Scientist: The target is the DUF6916 domain-containing protein from Pleioneaceae.

Target sequence: MEKFNYQTLKSMQGEKLTLKNSDDTQVELTVDEISTTQAHDDKREAFSVLLSGDKETPLAQGTYQINHQSFGEVSLFMSPNSETEYEIIINRELQE

Starting minibinder: MKEKILEILIELLEAFKSGSDEDEKIKERFKKKLEYVVENAKSPDDFVPVVYEMLELMGLDPEEFKEEIEEKLDEVEKLFLLEQ

Here is the predicted structure of the unmutated complex.
């Protein structure tokens, strides 16, 4: 979870993530855009990640296990914006 | 019935105050998201995390809107169950 952060995801634009649902089905989504929000500062990470996928395999909203070698495995809620675009929102306090 | 549910959720979204152009773009993105989620929802619980997602993205305190959120989500739940 700590490695799933703004800098890591920003460096991964264009790369693919692996998602796994409760049925053990794996899907790859591409990291498209990472945007900060007004709440984002040096004490709080607040950003959204837009992901793109195949319109023949639309994903439902829910909590997914998400994997990439840059951050390992995290469990996050993801919601669809369309059949091919998804969003993950992070808003958390940084511990330093 | 889905149209009515969508109207209620958009009404809730419009109640969230916006102070910037970025906030208005977020509202427009979430209106499209709500249309998609309403069309594909399988339970009234599916709307809850999306509403809170929008508040998080806009940097708004959910406690400030708690009564409005609960009221609208209760209306949505009743309508959703009637559709069955």
């Amino acid at each position: 979870m700590e490695k799933f952060n703004y800098q890591t995801l920003k460096s991964m634009q264009g790369e693919k993530l692996t998602l796994k649902n409760s049925d053990d089905t794996q899907v790859e989504l591409t990291v498209d855009e990472i945007s900060t929000t007004q709440a984002h500062d040096d004490k709080r990470e607040a950003f959204s990640v837009l992901l793109s996928g195949d319109k023949e395999t639309p994903l439902a909203q829910g909590t997914y296990q998400i994997n990439h070698q840059s951050f390992g495995e995290v469990s996050l809620f993801m919601s669809p914006n369309s059949e091919t675009e998804y969003e993950i929102i992070i808003n958390r306090e940084l511990q330093e | 019935m889905k149209e009515k549910i969508l109207e209620i959720l958009i009404e809730l979204l419009e109640a969230f105050k916006s102070g910037s152009d970025e906030d208005e773009k977020i509202k427009e993105r979430f209106k499209k998201k709500l249309e998609y989620v309403v069309e594909n929802a399988k339970s009234p619980d599916d709307f809850v995390p999306v509403v809170y997602e929008m508040l998080e993205l806009m940097g708004l305190d959910p406690e400030e809107f708690k009564e409005e959120i609960e009221e609208k989500l209760d209306e949505v739940e009743k309508l959703f169950l009637l559709e069955q």

Everything we say about structures and binding comes from computed predictions, not measurements.

The first variant of the binder is Asp23→Pro/Glu56→Lys. Asp23 rests against the target's Gln38, and Glu56 hydrogen-bonds through its backbone to the target's Asn91. Would the binder hold on more firmly?

Colleague: Yes, more firmly, the predictions say, so this becomes the parent sequence. Pro23 has no lasting contact, but Lys56 keeps the bond, lies against the target's Ile89 and Asn91, and hydrogen-bonds to Ile89's backbone. Binder Lys32 gains a salt bridge to target Glu85, while binder Glu53 loses a bond to target Ser79. Trading two acids away may suit this acidic surface, though neither mutation is isolated.

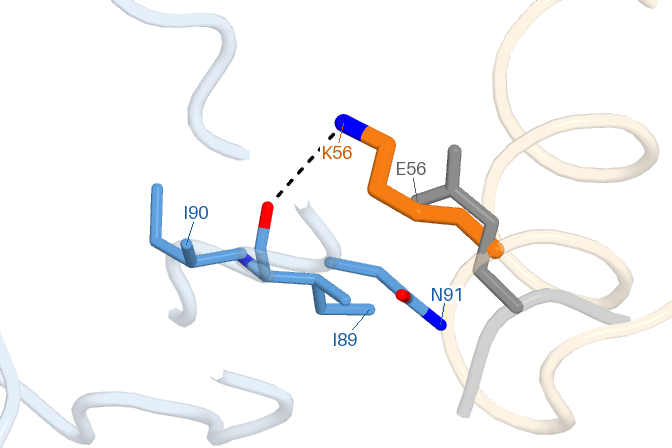
Glu56→Lys beside target Ile89, Ile90 and Asn91, with the old side chain gray, the new one orange and target residues blue. Each close-up shows one of several predicted models, with close polar atoms joined by dashes; a bond that most other predictions lack is treated as absent in the text.

Scientist: Say we introduce Asp21→Gly/Asp46→Glu. Loop residue Asp21 and Asp46 in helix 3 make backbone hydrogen bonds to the target's Gln38 and Gln61, respectively. Gain, loss or no real change?

Colleague: No real change is predicted, and the parent stays. Both bonds survive, probably because they depend little on the side chains.

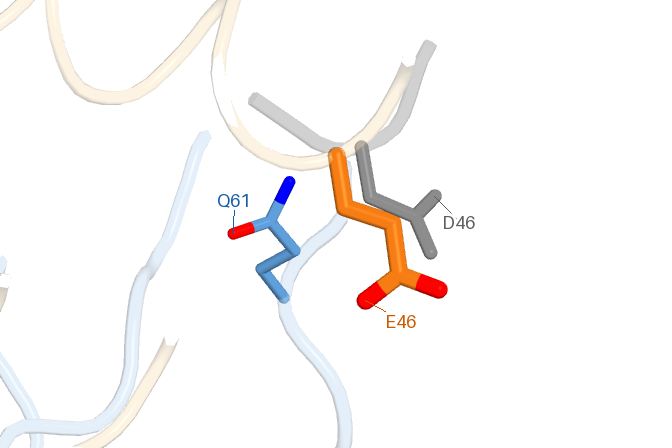
Asp46→Glu beside target Gln61.

Scientist: What does Tyr36→Trp/Val37→Thr in helix 2 do to complex formation? Tyr36 lies along the target from Pro80 to Glu83, and Val37 grazes its Gln61.

Colleague: It is predicted to be about unaffected, so neither is kept. Trp36 covers the same stretch and Thr37 still grazes Gln61. The larger ring seems to find nothing extra.

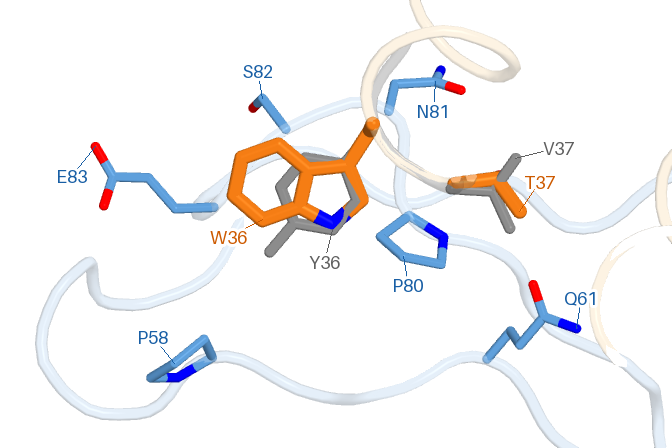
Tyr36→Trp/Val37→Thr with target Pro58, Gln61 and Pro80 through Glu83.

Scientist: Would Asp21→Lys/Lys25→His tighten the hold? Asp21 has that backbone bond to target Gln38, and Lys25 in helix 2 forms a salt bridge with target Glu33.

Colleague: No, the modelled hold is about as firm as before, and the parent stands. Lys21 keeps the bond despite its reversed charge. His25 loses the salt bridge, which suggests that pairing is dispensable.

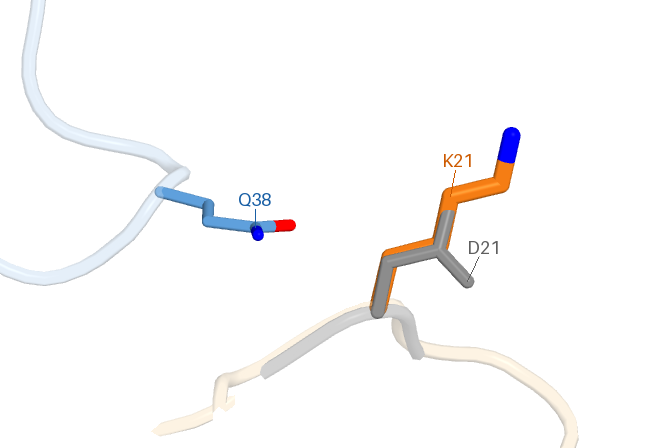
Asp21→Lys beside target Gln38.

Scientist: Suppose we make Arg29→Asp/Glu53→Ile. Arg29 in helix 2 hydrogen-bonds to the target's Ser48, leans on its Leu50 and pairs with its Glu87. Glu53 in helix 3 sits against the target's Phe77 and Ile89. Gain or loss?

Colleague: A large predicted loss, and we discard it. The binder can't be placed reliably on the target. Asp29 would put a short, negative side chain near Glu87 in place of a salt bridge, a plausible cause, although Ile53 may contribute.

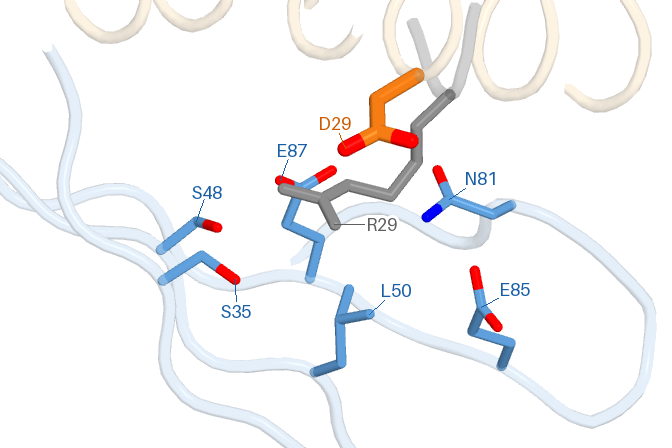
Arg29→Asp laid onto the parent's pose, near target Ser48, Leu50 and Glu87.

Scientist: Predict the effect of Lys33→Arg/Val37→Ala. Lys33 in helix 2 hydrogen-bonds to the target's Ser79 and Asn81 and forms a salt bridge with its Glu87. Val37 only brushes target Gln61.

Colleague: Complex formation is predicted to be disfavoured, so the parent remains. Arg33 keeps the salt bridge and the Asn81 bond, but touches Ser79 without bonding to it. Ala37 loses its light contact. Lysine's compact tip may fit this polar cluster better than arginine's broad one, though the smaller Ala37 could also cost something.

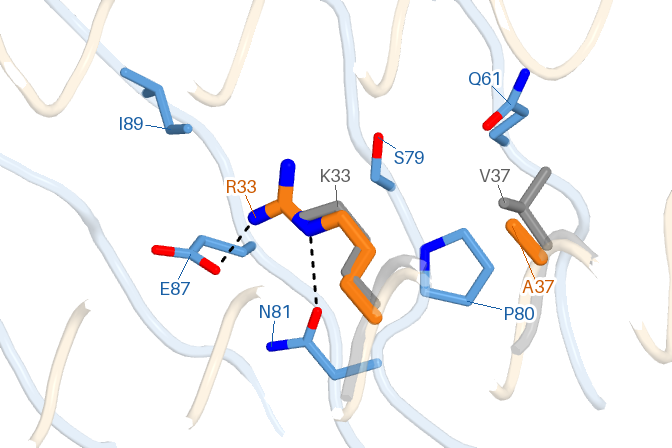
Lys33→Arg/Val37→Ala with target Gln61, Ser79, Asn81 and Glu87.

Scientist: With Lys25→Arg/Lys32→Gln, would the binder grip more firmly? Lys25 pairs with target Glu33, while Lys32, also in helix 2, touches target Asn81 and pairs with target Glu85.

Colleague: No, the expected grip is much the same, and neither carries forward. Both salt bridges go, but Gln32 hydrogen-bonds to Asn81's backbone, which may compensate.

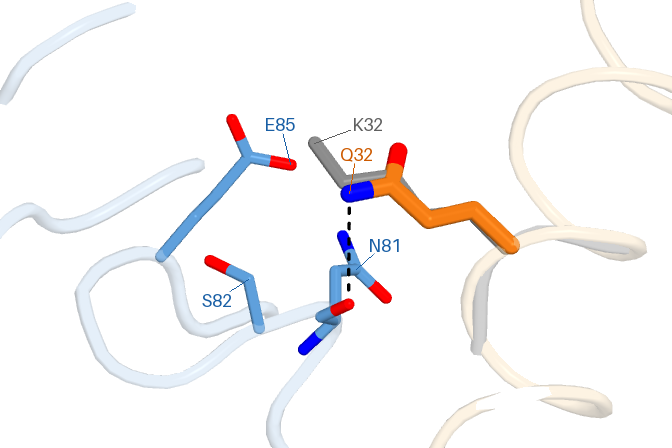
Lys32→Gln with target Asn81, Ser82 and Glu85.

Scientist: Say we combine Lys25→Arg/Val37→Ile, again replacing the partner of target Glu33 and the residue grazing target Gln61. Gain, loss or neither?

Colleague: Neither, by prediction, so the parent is unchanged. Arg25 merely skims the target's Thr36, and Ile37 its Gln61 and Pro80. Both positions appear peripheral.

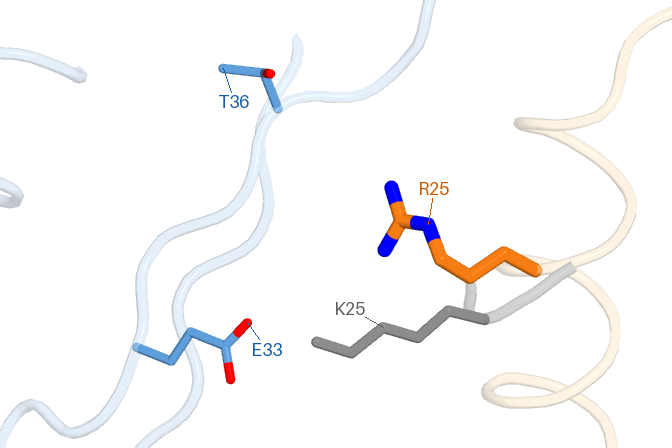
Lys25→Arg with target Glu33 and Thr36.

Scientist: How does Lys25→Arg/Lys32→Arg/Leu57→Tyr affect complex formation? The lysines pair with the target's Glu33 and Glu85, and Leu57 in helix 3 nestles against its Thr37 and Ile89.

Colleague: Formation is predicted to be favoured, and this is the new parent sequence. Arg25 has no stable contact, and Arg32 keeps the Glu85 bridge. Tyr57 retains leucine's contacts, reaches the target's Ser48 and adds a backbone hydrogen bond with Thr37, while binder Arg29 loses its bond to Ser48. The ring covering more of the target's strands is a reasonable explanation, but the three mutations share the credit.

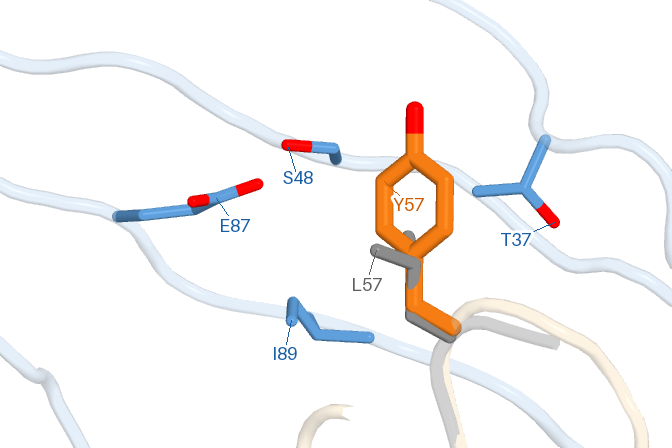
Leu57→Tyr with target Thr37, Ser48, Glu87 and Ile89.

Scientist: Would Asp46→Glu/Met58→Phe give a firmer hold? Asp46 has its backbone bond to target Gln61, and Met58 in helix 3 hardly reaches target Ala39.

Colleague: Yes, the computed hold is firmer, and both enter the parent sequence. The contacts don't explain it. Glu46 keeps the same bond, Phe58 has no persistent target contact, and binder Asp21 and Tyr57 lose backbone bonds. Glu46 brought no gain alongside Gly21, which hints at Phe58 without isolating it.

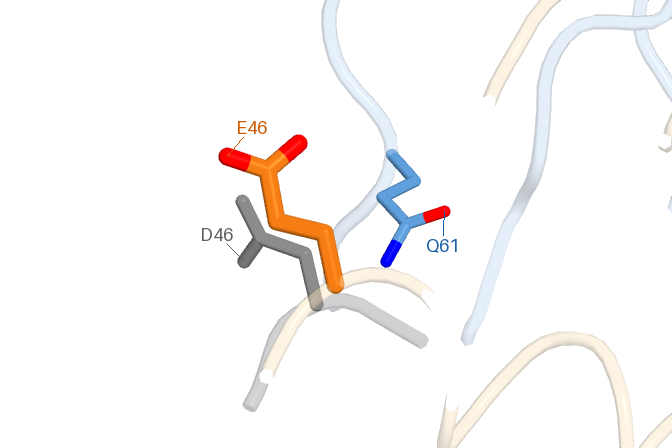
Asp46→Glu next to target Gln61.

Scientist: Suppose we introduce Glu22→Asp/Gly59→Leu, both in loops. Glu22 lies against the target's Thr37 and Gln38 and hydrogen-bonds to Gln38's backbone. Gly59 just touches target Asn91. Gain or loss?

Colleague: A large loss is predicted, so we keep the parent. Asp22 loses those contacts, perhaps because it is too short. Leu59 makes a backbone bond to Asn91, but binder Lys56 loses its packing and hydrogen bond with target Ile89. Glycine may allow a turn after helix 3 that other residues strain.

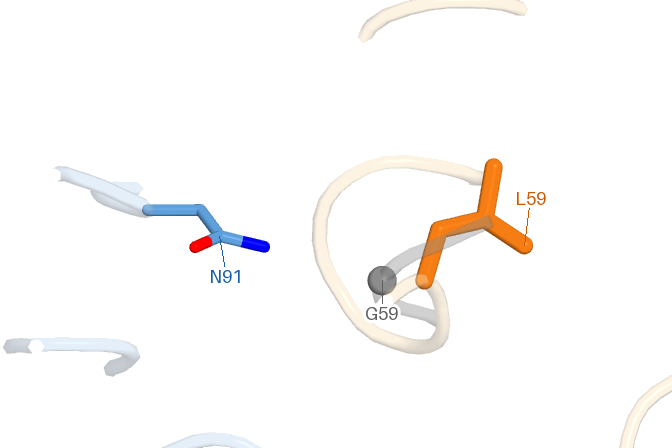
Gly59→Leu beside target Asn91.

Scientist: What do you predict for Asp21→Gly/Pro49→Asp? Asp21 now only grazes target Gln38, and Pro49 in helix 3 rests on target Phe77.

Colleague: Complex formation should be essentially unaffected in the model, and neither is adopted. Gly21 still grazes Gln38, Asp49 still meets Phe77, and binder Glu46 settles against target Gln61. Tolerance of an acid suggests this contact isn't tightly buried.

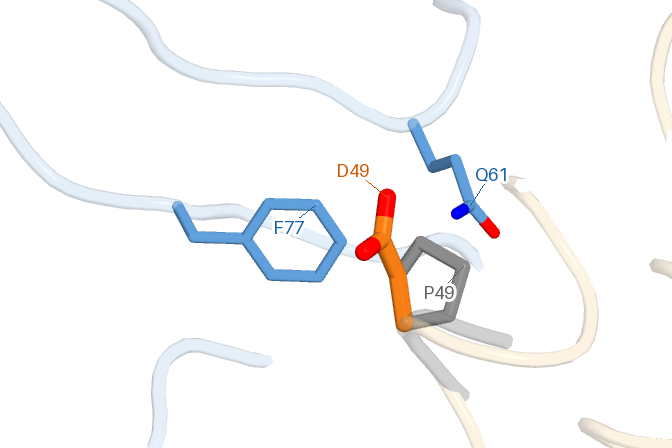
Pro49→Asp with target Gln61 and Phe77.

Scientist: With Met1→Ser/Asp74→Lys, would the binder hold more firmly? Met1 is at its N-terminus and Asp74 in helix 4, and neither contacts the target consistently.

Colleague: Yes, it is predicted to, and this becomes the parent sequence. Neither new residue makes a lasting contact, so the interface offers no explanation. Less negative charge might help against an acidic target, but that is conjecture.

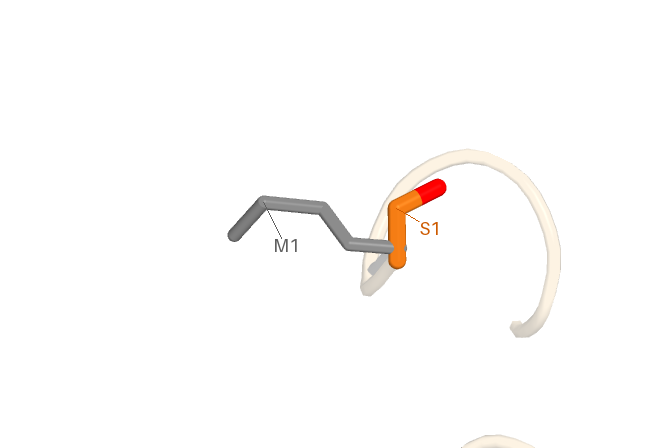
Met1→Ser, with no target residue close enough to be drawn.

Scientist: Say we make Arg29→Met/Gly59→Pro. In this parent, Arg29 engages the target's Ser48, Leu50 and Glu87, and Gly59 brushes its Asn91. Gain, loss or no change?

Colleague: A large predicted loss, so the parent stays. Met29 touches Leu50 but offers neither the hydrogen bond nor the salt bridge. Pro59 lies against the target's Gln38 and Ala39. Despite some new contacts, binder Glu22 and Lys56 lose bonds to the target's backbone, and binder Phe30 leaves target Ile89. Both the missing charge and a stiffer loop could be responsible.

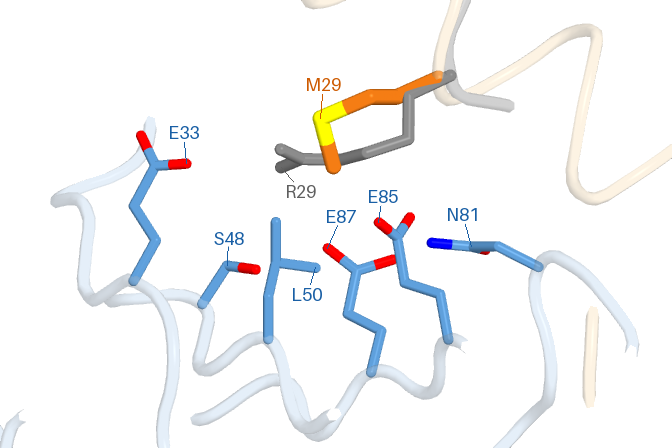
Arg29→Met with target Ser48, Leu50 and Glu87.

Scientist: Predict the outcome of Lys33→Ser/Lys56→Phe/Gly59→His. Lys33 links the target's Ser79, Asn81 and Glu87, Lys56 holds its Ile89 and Asn91, and Gly59 skims Asn91.

Colleague: Complex formation is predicted to be strongly disfavoured, and none is kept. No dependable binding arrangement emerges. Serine is short and uncharged, and phenylalanine's side chain can't donate a hydrogen bond, but we can't apportion the damage among the three.

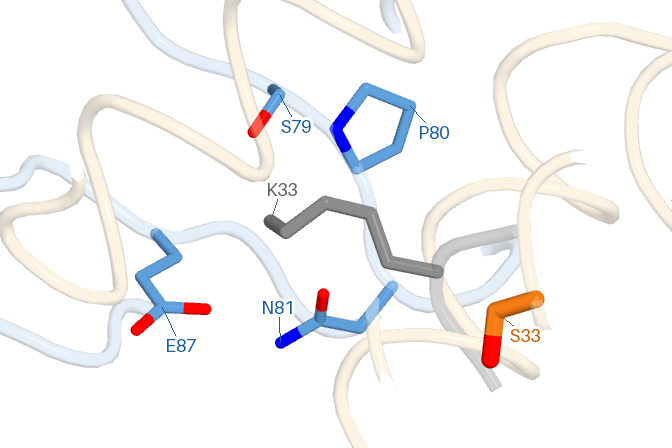
Lys33→Ser laid onto the parent's pose, near target Ser79, Pro80, Asn81 and Glu87.

Scientist: Would Arg29→Leu/Lys33→Ser strengthen the hold? Both original residues form salt bridges with target Glu87, besides their hydrogen bonds.

Colleague: No, the predicted hold is far weaker, with no trustworthy placement, and the parent stands. Glu87 would lose both positive partners, and leucine's hydrophobic bulk apparently can't make up for that.

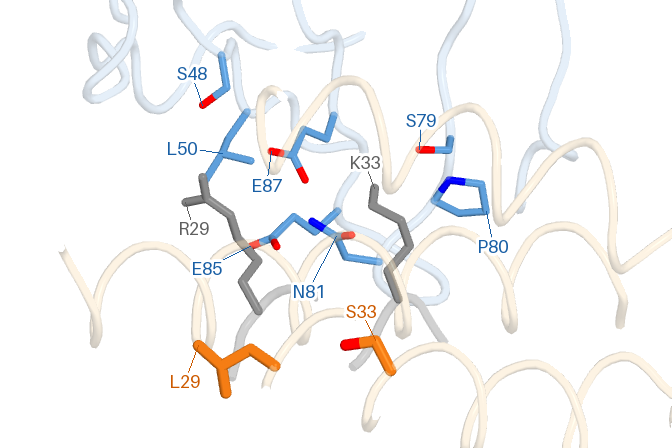
Arg29→Leu/Lys33→Ser laid onto the parent's pose, with target Ser48, Leu50, Ser79, Asn81 and Glu87.

Scientist: Suppose we introduce Lys33→Glu/Tyr36→Phe. Lys33 sits among the target's Ser79, Asn81 and Glu87, and Tyr36 covers its Pro80 through Glu83. Gain or loss?

Colleague: A large loss in the predictions, so it is dropped. The binder's position is again uncertain. Glu33 on the binder would face the like-charged target Glu87, which seems a likelier cause than removing tyrosine's hydroxyl, though the two aren't separated.

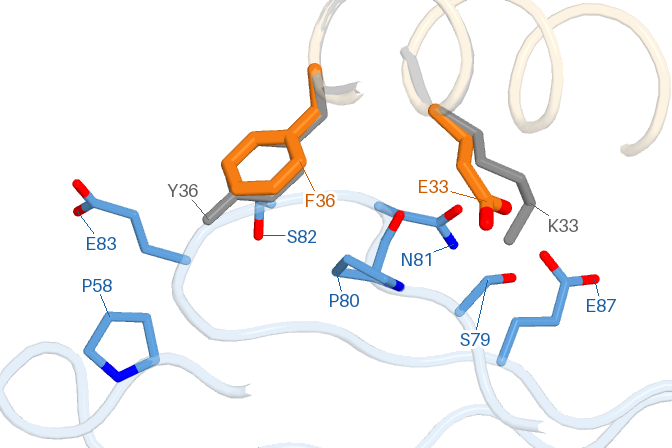
Lys33→Glu/Tyr36→Phe laid onto the parent's pose, with target Ser79 through Glu83 and Glu87.

Scientist: Which design is best overall?

Colleague: The current parent, carrying Met1→Ser/Asp23→Pro/Lys25→Arg/Lys32→Arg/Asp46→Glu/Glu56→Lys/Leu57→Tyr/Met58→Phe/Asp74→Lys. It is predicted to bind far better than the starting design, with a confidently modelled interface.

Its sequence is: SKEKILEILIELLEAFKSGSDEPERIKERFKRKLEYVVENAKSPDEFVPVVYEMLKYFGLDPEEFKEEIEEKLKEVEKLFLLEQ

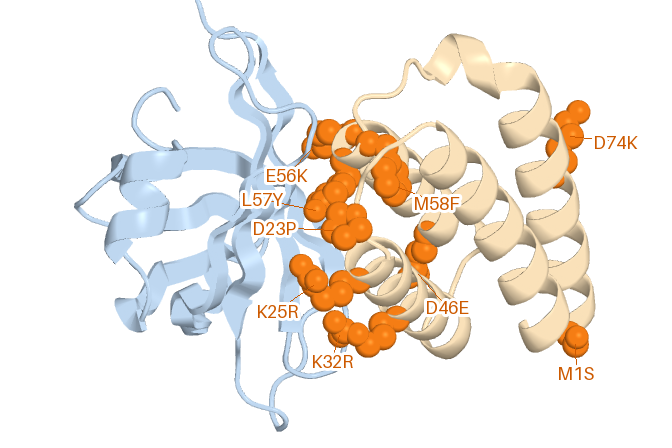
The final complex, with the target pale blue, the binder pale orange and side chains that differ from the start as orange spheres.

Scientist: So what does this target want from a binder?

Colleague: The predictions favour two long, positive side chains on helix 2 meeting target Glu87. Binder Arg29 also engages the target's Ser48 and Leu50, and binder Lys33 bonds to its Ser79 and Asn81. Nearby, they favour an aromatic at binder position 36 along target Pro80 to Glu83, and arginine at binder position 32 facing target Glu85, though that bridge looks replaceable.

Target Ile89 anchors the packing, surrounded by binder Phe30, Tyr57 and Lys56, which also bonds to its backbone. Binder Pro49 and Glu53 cover target Phe77, and binder Glu22 reaches the backbone of target Gln38. Binder positions 21, 25, 46 and 49 look tolerant.

The predictions argue against acidic or neutral residues at binder positions 29 and 33, and perhaps even arginine at 33. They also favour keeping binder Gly59 and the full length of Glu22. Each of those warnings comes from mutations made in combination, so individual blame remains an inference.